User: How does this antibody Fv sit on its target, an ArsR-family DNA-binding transcriptional regulator from Thalassobaculum?

Target: MIENEIFRALADPTRRALFEKLAAGRMNASALRQGMSISQPAISQHLSVLRQARLVREERQGRVVNYEIDPDGLALIAGWLERYRAYWPARVNALSDLLKDMEP

Starting design: VH: EVQLQQSGPGLVKPSQTLSLTCAISGDSINRFFINWNWIRQSPSRGLEWLGRTFYLLEWRNDYAVSVKSRITINPDTSKNQFSLQLNSVTPEDTAVYYCARTILYSSGGYYGHAFDVWGQGTMVTVSS VL: QAVVTQPASVSGSPGQSITISCTGTSSDVGRFDFESWYQQHPGKAPKLIIYEDSKRASGISYRFSGSKSGNTASLTISGLQAEDEANYYCSSSGSYTSFGGGTKVTVL

The two are predicted to dock like this:
């Protein structure tokens, strides 16, 4: 299912780094490579995996191709987490209440 | 049964703002995994997706590049409605406008951007 | 920005099968996207008939089937009937939702 593709895509540290760069804004493949020691074929393969997982999408304007976060992938992760809401909402609320007591 | 009922004026002057509303019955606008879309149709352009509003921990919007600078889609949770505002209209914006629902994720599956429920359509003419 | 293309028209006689193609301008249709199909009679809103390439929407006749091979999605209408005369649109769920230009089906 699509969740399997998402988790497989994010298990790789390079793909997580690419995803995090795109969280700061859309950019083309050349800009994505800046500061990363990866080849052009390697970044193309990583982007293909992220696209298949619905984590990244292409926005084409004329001949320019920009990559950006795909909200559909994030919605699927959130949906997966929501199925287990009973196990974590109480712990999150308890932590939030504790943090409020520590702040002025 | 989910139904979408559209309302709004059918005649708009150039340079003004086109405003439409879509009322939802049989579903909740802030239901997780549901997207609320606007689509338009004209003889010259066919069907054209304009954008969506959806609830993903907070309200978010996603707009077609062609209209991104002029479009706003707003949810109104108290009325279970969502709206379209398209600024600075020209005769090229003359079309039948539809609201439509997509289900991004359902129990056991993924629907993608399939528009399973449509409003009745609103013919909007832009002329002076 | 057309991501998918369709023929302008297709015709067939009652009882025959027809196929409408929906071809991507990039490899996205075959690799990343799901295609859906809509039927629209004059004066009516479009109606979902096929989603996820090949799944029929609730209440849609088994005469409608969808498939995808390579970068081309196809809608097949078997046992063609007069009521099938309508416009048919494919939609690709990619970077942006896009619709094909539509195919007018004529029943001879």
């Amino acid at each position: 299912m699509i969740e399997n593709e998402i988790f497989r895509a994010l298990a790789d540290p390079t793909r997580r780094a690419l995803f995090e760069k795109l969280a700061a804004g859309r950019m083309n493949a050349s800009a994505l490579r800046q500061g990363m020691s990866i080849s052009q074929p390697a970044i193309s393969q990583h982007l293909s995996v992220l696209r298949q997982a619905r984590l990244v999408r292409e926005e084409r304007q004329g001949r320019v191709v920009n990559y950006e976060i795909d909200p559909d992938g994030l919605a699927l992760i959130a949906g997966w987490l929501e199925r287990y809401r009973a196990y974590w909402p109480a712990r999150v609320n308890a932590l939030s209440d504790l943090l409020k007591d520590m702040e002025p | 049964e989910v139904q979408l009922q559209q309302s709004g004026p059918g005649l708009v002057k150039p340079s003004q703002t086109l405003s439409l509303t879509c009322a939802i019955s049989g579903d909740s606008i802030n239901r997780f995994f549901i997207n609320w879309n606007w689509i338009r149709q004209s003889p010259s352009r066919g069907l054209e997706w304009l954008g969506r509003t959806f609830y993903l921990l907070e309200w978010r919007n996603d707009y077609a590049v062609s209209v991104k600078s002029r479009i706003t889609i707003n949810p109104d949770t108290s009325k279970n409605q969502f709206s379209l505002q398209l600024n600075s209209v020209t005769p090229e914006d003359t079309a039948v406008y539809y609201c439509a629902r997509t289900i991004l994720y359902s129990s056991g599956g993924y629907y993608g951007h399939a528009f399973d429920v449509w409003g009745q359509g609103t013919m909007v003419t832009v002329s002076s | 920005q057309a991501v998918v293309t369709q023929p302008a028209s297709v015709s067939g006689s009652p009882g025959q099968s027809i196929t409408i193609s929906c071809t991507g301008t990039s490899s996205d249709v075959g690799r990343f996207d799901f295609e859906s199909w809509y039927q629209q009679h004059p004066g009516k809103a479009p109606k979902l008939i096929i989603y996820e390439d090949s799944k029929r929407a609730s209440g849609i006749s088994y005469r409608f089937s969808g498939s995808k091979s390579g970068n081309t999605a196809s809608l097949t209408i078997s046992g063609l009937q007069a009521e099938d005369e309508a416009n048919y649109y494919c939609s690709s769920s990619g970077s942006y939702t896009s619709f094909g230009g539509g195919t007018k089906v004529t029943v001879l």

Advisor: All structures and outcomes here are computed, not measured. H: and L: mark the antibody's heavy and light chains, each numbered sequentially; unprefixed residues are the target's.

The heavy loops cover the helix around P71 to G79, with H:R52 and H:H113 engaging D72. The light chain meets S48 to R54, including a salt bridge from L:D33 to R54. Framework residues H:D62 and H:K68 pair with the strand residues R57 and E59.

User: What does H:F33Y+H:T102S+L:F32T do? H:F33 touches G79, H:T102 has no steady contact, and L:F32 lies against S48, R51 and Q52, with a backbone hydrogen bond to R54.

Advisor: Predicted affinity is higher, making this the baseline. The pose shifts: H:Y33 spans A75, L76 and G79, L:T32 keeps only Q52, and H:S102 stays free. H:S106 reaches L76 and H:Y111 reaches A53. A smaller light-chain residue may let the heavy loops settle closer, though no substitution is isolated.

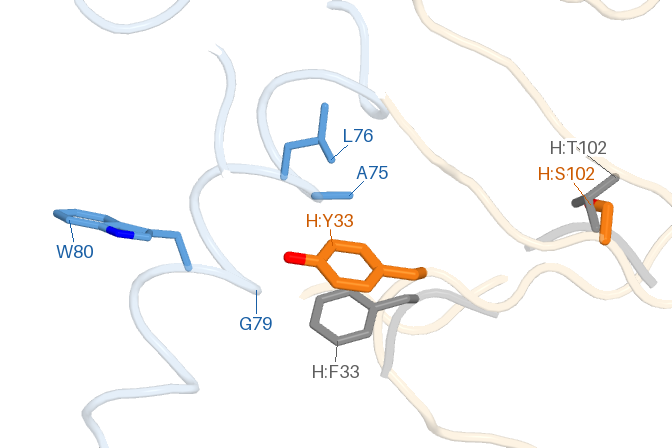
H:F33Y+H:T102S near A75, L76, G79 and W80, with old side chains gray, new ones orange and target residues blue. In every panel, a dashed line is a polar contact in that particular model; some don't hold up in repeat predictions, and the text doesn't count them.

User: And H:S28P+H:L104F+L:Y96W? H:S28 is free, H:L104 touches D72 and L76, and L:Y96 rests on R57 and hydrogen-bonds to E68.

Advisor: This candidate comes out ahead in the prediction and becomes the baseline. L:W96 covers R57 and E59 and bonds to the E58 backbone, H:F104 keeps leucine's partners, and H:P28 makes no contact. The larger rings plausibly bury more surface.

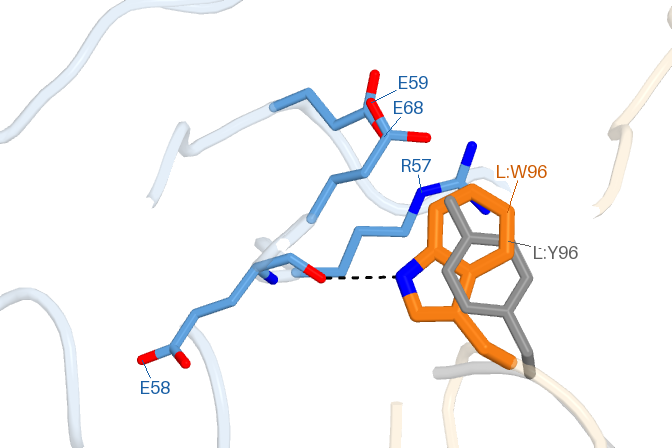
L:Y96W beside R57, E58, E59 and E68.

User: What about H:E58Q+H:W59Q, where neither residue steadily touches the target?

Advisor: Computed binding is about level, so the baseline stays. Neither glutamine finds a partner, which probably explains the indifference.

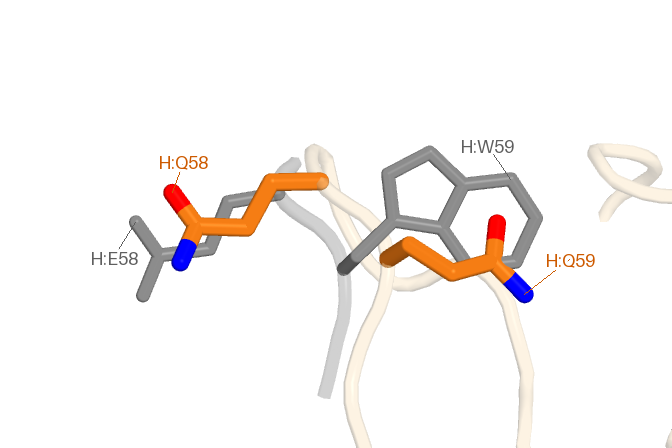
H:E58Q+H:W59Q, with no target residue close enough to draw.

User: How does H:S106W+H:S107Y fare? Both serines hydrogen-bond to E3, H:S107 through its backbone, and H:S106 also touches L76.

Advisor: Predicted affinity is much lower. H:W106 touches only I2, and H:Y107 has no steady partner. Bulky rings apparently keep this loop away from E3.

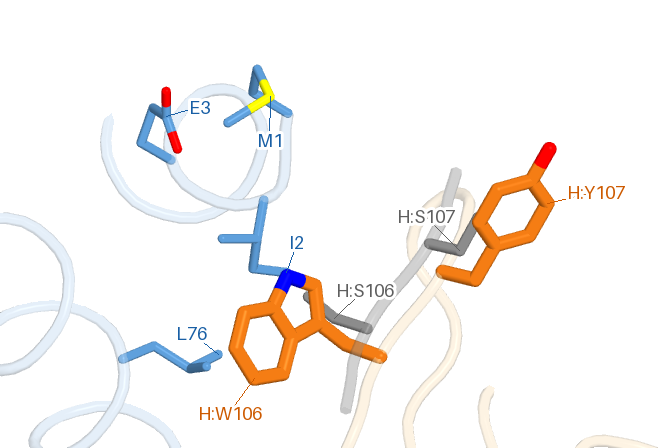
H:S106W+H:S107Y near M1, I2, E3 and L76.

User: Take H:F54Y+H:F104Y+H:Y111I. H:F54 touches P71, H:F104 meets D72 and L76, and H:Y111 contacts E3, A53, R54 and L76, bonding to the A53 backbone.

Advisor: It falls far behind in the prediction. There is no reliable pose to read contacts from, but losing a ring with so many partners could be costly.

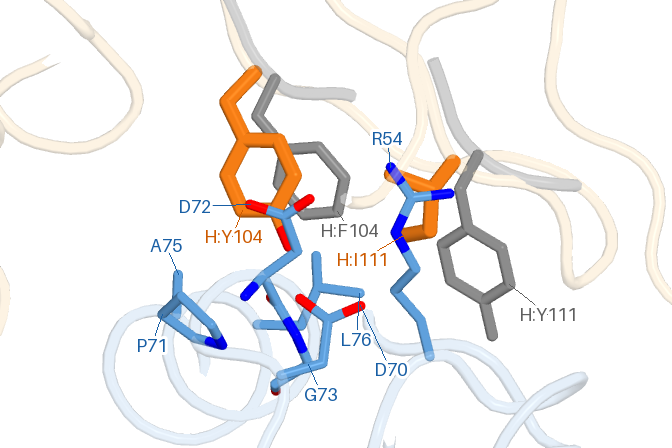
H:Y111I+H:F104Y laid onto the earlier pose, near R54, P71, D72 and L76.

User: What happens with H:G109S+L:T32I+L:S95D? H:G109 bonds to E3 through its backbone, L:T32 to the Q52 backbone, and L:S95 to D70 while touching R57.

Advisor: Computed binding drops sharply, and the binder's placement is uncertain. Aspartate beside D70 may be repelled, while isoleucine lacks threonine's hydrogen-bonding hydroxyl.

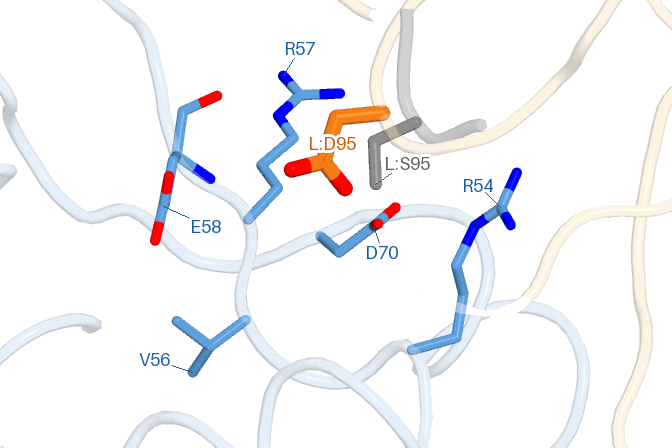
L:S95D laid onto the earlier pose, near R54, R57 and D70.

User: Consider H:F32I+H:H113N+L:W96R. H:F32 covers A78, G79 and E82, H:H113 hydrogen-bonds to D72, and L:W96 lies along R57 to E59.

Advisor: The prediction puts it far behind. H:I32 keeps only A78, and H:N113 loses D72. L:R96 forms salt bridges with E59 and E68 but sits near the positive R57. The new pairs seemingly cannot offset what the three rings provided.

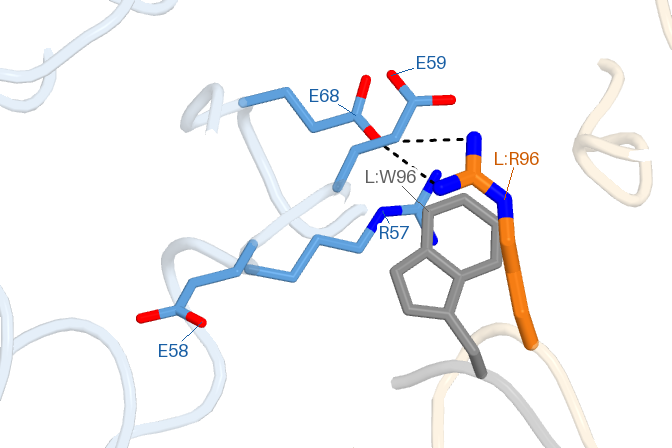
L:W96R among R57, E58, E59 and E68.

User: And H:L56I+L:T32L+L:D33E? H:L56 touches P71, L74 and A75, L:T32 bonds to the Q52 backbone, and L:D33 pairs with R54.

Advisor: Computed binding goes down steeply. H:I56 loses P71, L:L32 touches Q52 without the hydrogen bond, and L:E33 loses the salt bridge. Shape and reach appear to matter even when charge or hydrophobicity is conserved.

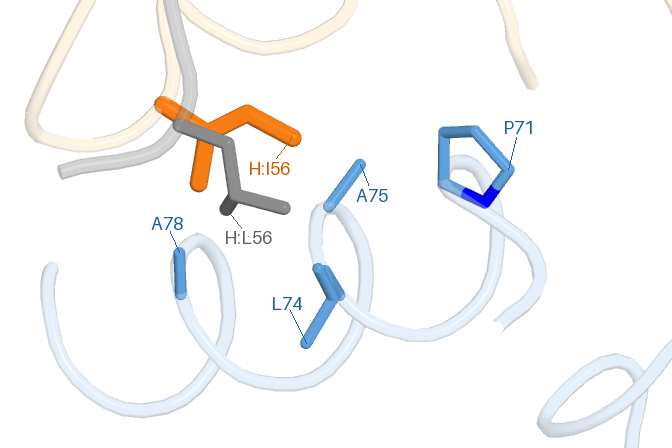
H:L56I beside P71, L74, A75 and A78.

User: What of H:F54D+H:S106D+L:S93T? H:F54 rests on P71, H:S106 meets E3 and L76, and L:S93 has a backbone bond to R54.

Advisor: Predicted affinity is far lower, with no trustworthy pose. One aspartate would face a nonpolar proline and the other the negative E3, both plausible penalties.

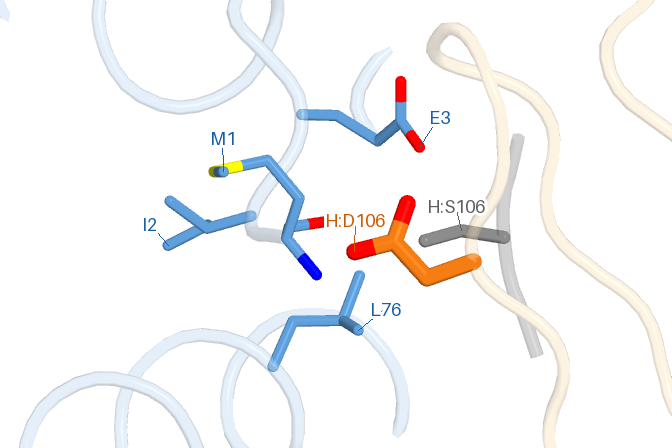
H:S106D laid onto the earlier pose, near M1, I2, E3 and L76.

User: How about H:R52K+H:F54W+H:Y111V? H:R52 pairs with D72 and lies near R57, H:F54 touches P71, and H:Y111 spans E3, A53, R54 and L76.

Advisor: This comes out far behind in the prediction. The pose moves, H:K52 loses its contacts, and H:V111 retains only L76, although H:W54 still meets P71. Valine is probably too short to bridge those separate target segments.

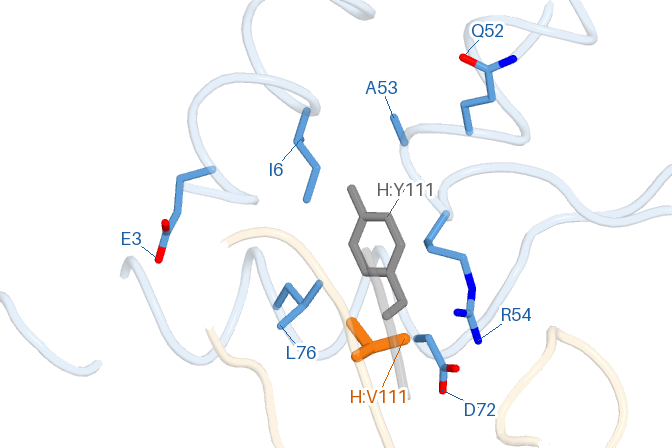
H:Y111V near E3, A53, R54, D72 and L76.

User: What does H:W59Q+H:I103A give? Neither residue has a steady target contact.

Advisor: Computed binding goes up, and this becomes the baseline. Both new residues remain free, but H:Y33 gains P71 and a bond to the D72 backbone, and H:F32 gains A75. Lost are the H:R52 salt bridge, H:Y33's contact with L76 and H:Y111's bond to A53. Since H:W59Q appeared in a level candidate, H:I103A may be reshaping the loops indirectly, though it is never tested alone.

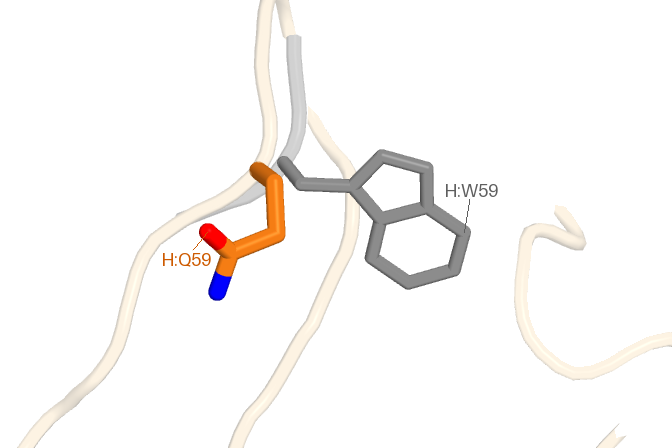
H:W59Q, with no target residue within drawing range.

User: Then H:Y33F+H:H113F+L:G30A? H:Y33 touches P71 and A75, both it and H:H113 hydrogen-bond to D72, and L:G30 only grazes Q52.

Advisor: Predicted affinity is much lower, and no dependable pose emerges. Neither phenylalanine side chain can hydrogen-bond, which could leave D72 covered but unsatisfied.

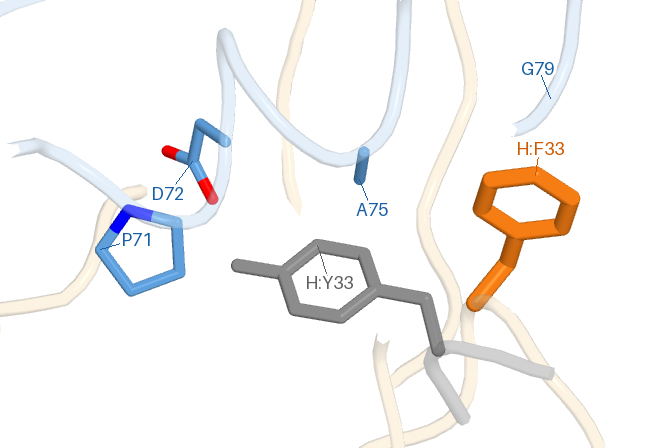
H:Y33F laid onto the earlier pose, near P71, D72, A75 and G79.

User: And H:F54Y+H:S106E+H:Y111F? H:F54 meets P71, H:S106 bonds to E3, and H:Y111 touches E3, A53, R54 and L76.

Advisor: Computed binding goes far down. H:Y54 keeps P71, but H:E106 and H:F111 both leave E3 and touch I2, and H:Y33 loses its bond to the D72 backbone. Repulsion between the glutamates may displace the loop.

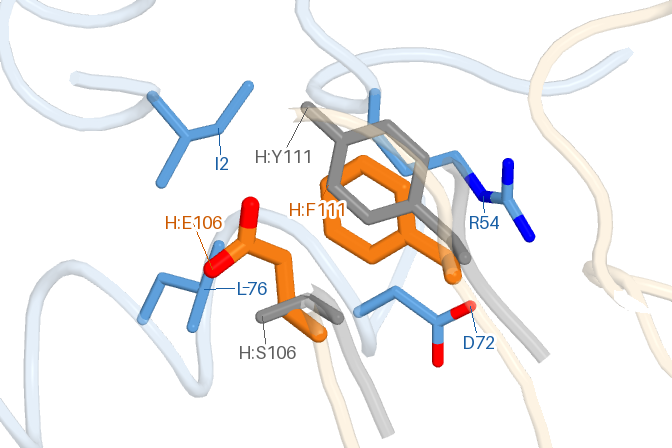
H:Y111F+H:S106E near I2, R54, D72 and L76, with the old binder laid onto the new pose.

User: What about H:Y33K+H:F54L+L:S27D? H:Y33 engages P71, D72 and A75, H:F54 touches P71, and L:S27 is free.

Advisor: The candidate lands far behind in the prediction. H:K33 touches only A75, while H:L54 and L:D27 have no steady partners. H:R52 regains D72, but that apparently cannot replace two rings around P71.

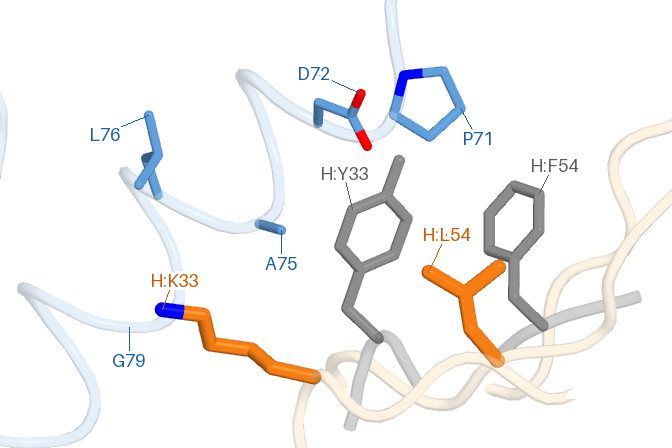
H:Y33K+H:F54L near P71, D72, A75, L76 and G79.

User: How does H:F54Y+H:F104K+H:H113Y do? H:F54 contacts P71, H:F104 covers D72 and L76, and H:H113 bonds to D72.

Advisor: Predicted affinity falls a long way. The pose is too uncertain to explain why, though lysine may suit L76 poorly and tyrosine may crowd D72.

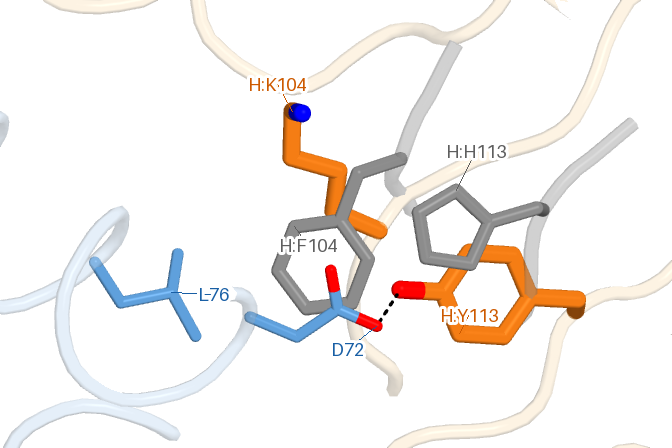
H:F104K+H:H113Y beside D72 and L76.

User: And H:R52K+H:S107Y+L:S95A? H:R52 lies near R57, H:S107 has a backbone bond to E3, and L:S95 touches R57 and bonds to D70.

Advisor: Computed binding is down heavily. In a shifted pose, H:K52 has no steady contact, H:Y107 trades E3 for R83, and L:A95 keeps R57 but loses D70. The missing hydrogen bonds are a likely cost.

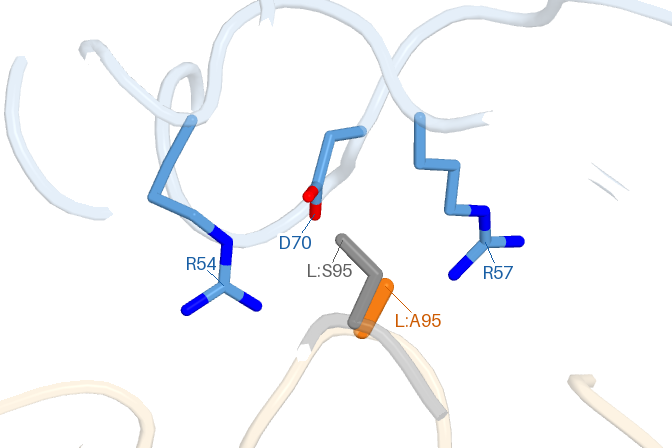
L:S95A near R54, R57 and D70.

User: Which design is best overall?

Advisor: The baseline carrying H:S28P+H:F33Y+H:W59Q+H:T102S+H:I103A+H:L104F+L:F32T+L:Y96W. Its predicted affinity is far higher than the starting design's, and its interface is confidently modelled.

Final design: VH: EVQLQQSGPGLVKPSQTLSLTCAISGDPINRFYINWNWIRQSPSRGLEWLGRTFYLLEQRNDYAVSVKSRITINPDTSKNQFSLQLNSVTPEDTAVYYCARSAFYSSGGYYGHAFDVWGQGTMVTVSS VL: QAVVTQPASVSGSPGQSITISCTGTSSDVGRTDFESWYQQHPGKAPKLIIYEDSKRASGISYRFSGSKSGNTASLTISGLQAEDEANYYCSSSGSWTSFGGGTKVTVL

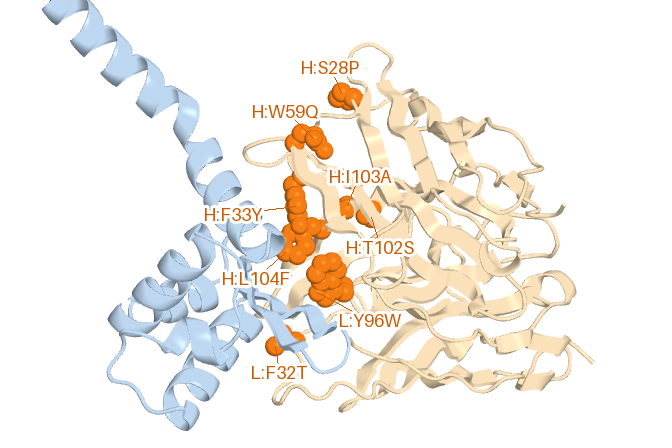
The final complex, with the target pale blue, the binder pale orange and side chains changed from the start as orange spheres.

User: What does this target want from a binder?

Advisor: Substitutions come in groups, so individual preferences are inferred. The predictions favor nonpolar cover over P71 to G79 from H:F32, H:F54, H:L56 and H:F104, with H:Y33 and H:H113 hydrogen-bonding to D72. Near E3 they favor small, uncharged H:S106, H:S107 and H:G109, alongside H:Y111 spanning E3, A53, R54 and L76.

On the light chain, they favor compact L:T32 at Q52, the short acid L:D33 at R54, the hydroxyl of L:S95 at D70 and the broad ring of L:W96 along R57 to E59. Smaller residues at H:102 and H:103 accompany predicted gains without touching the target.

They disfavor acids facing E3 or D70, bulk at H:106 and H:107, shrinking the interface rings, and stripping D72 of its hydrogen-bond partners.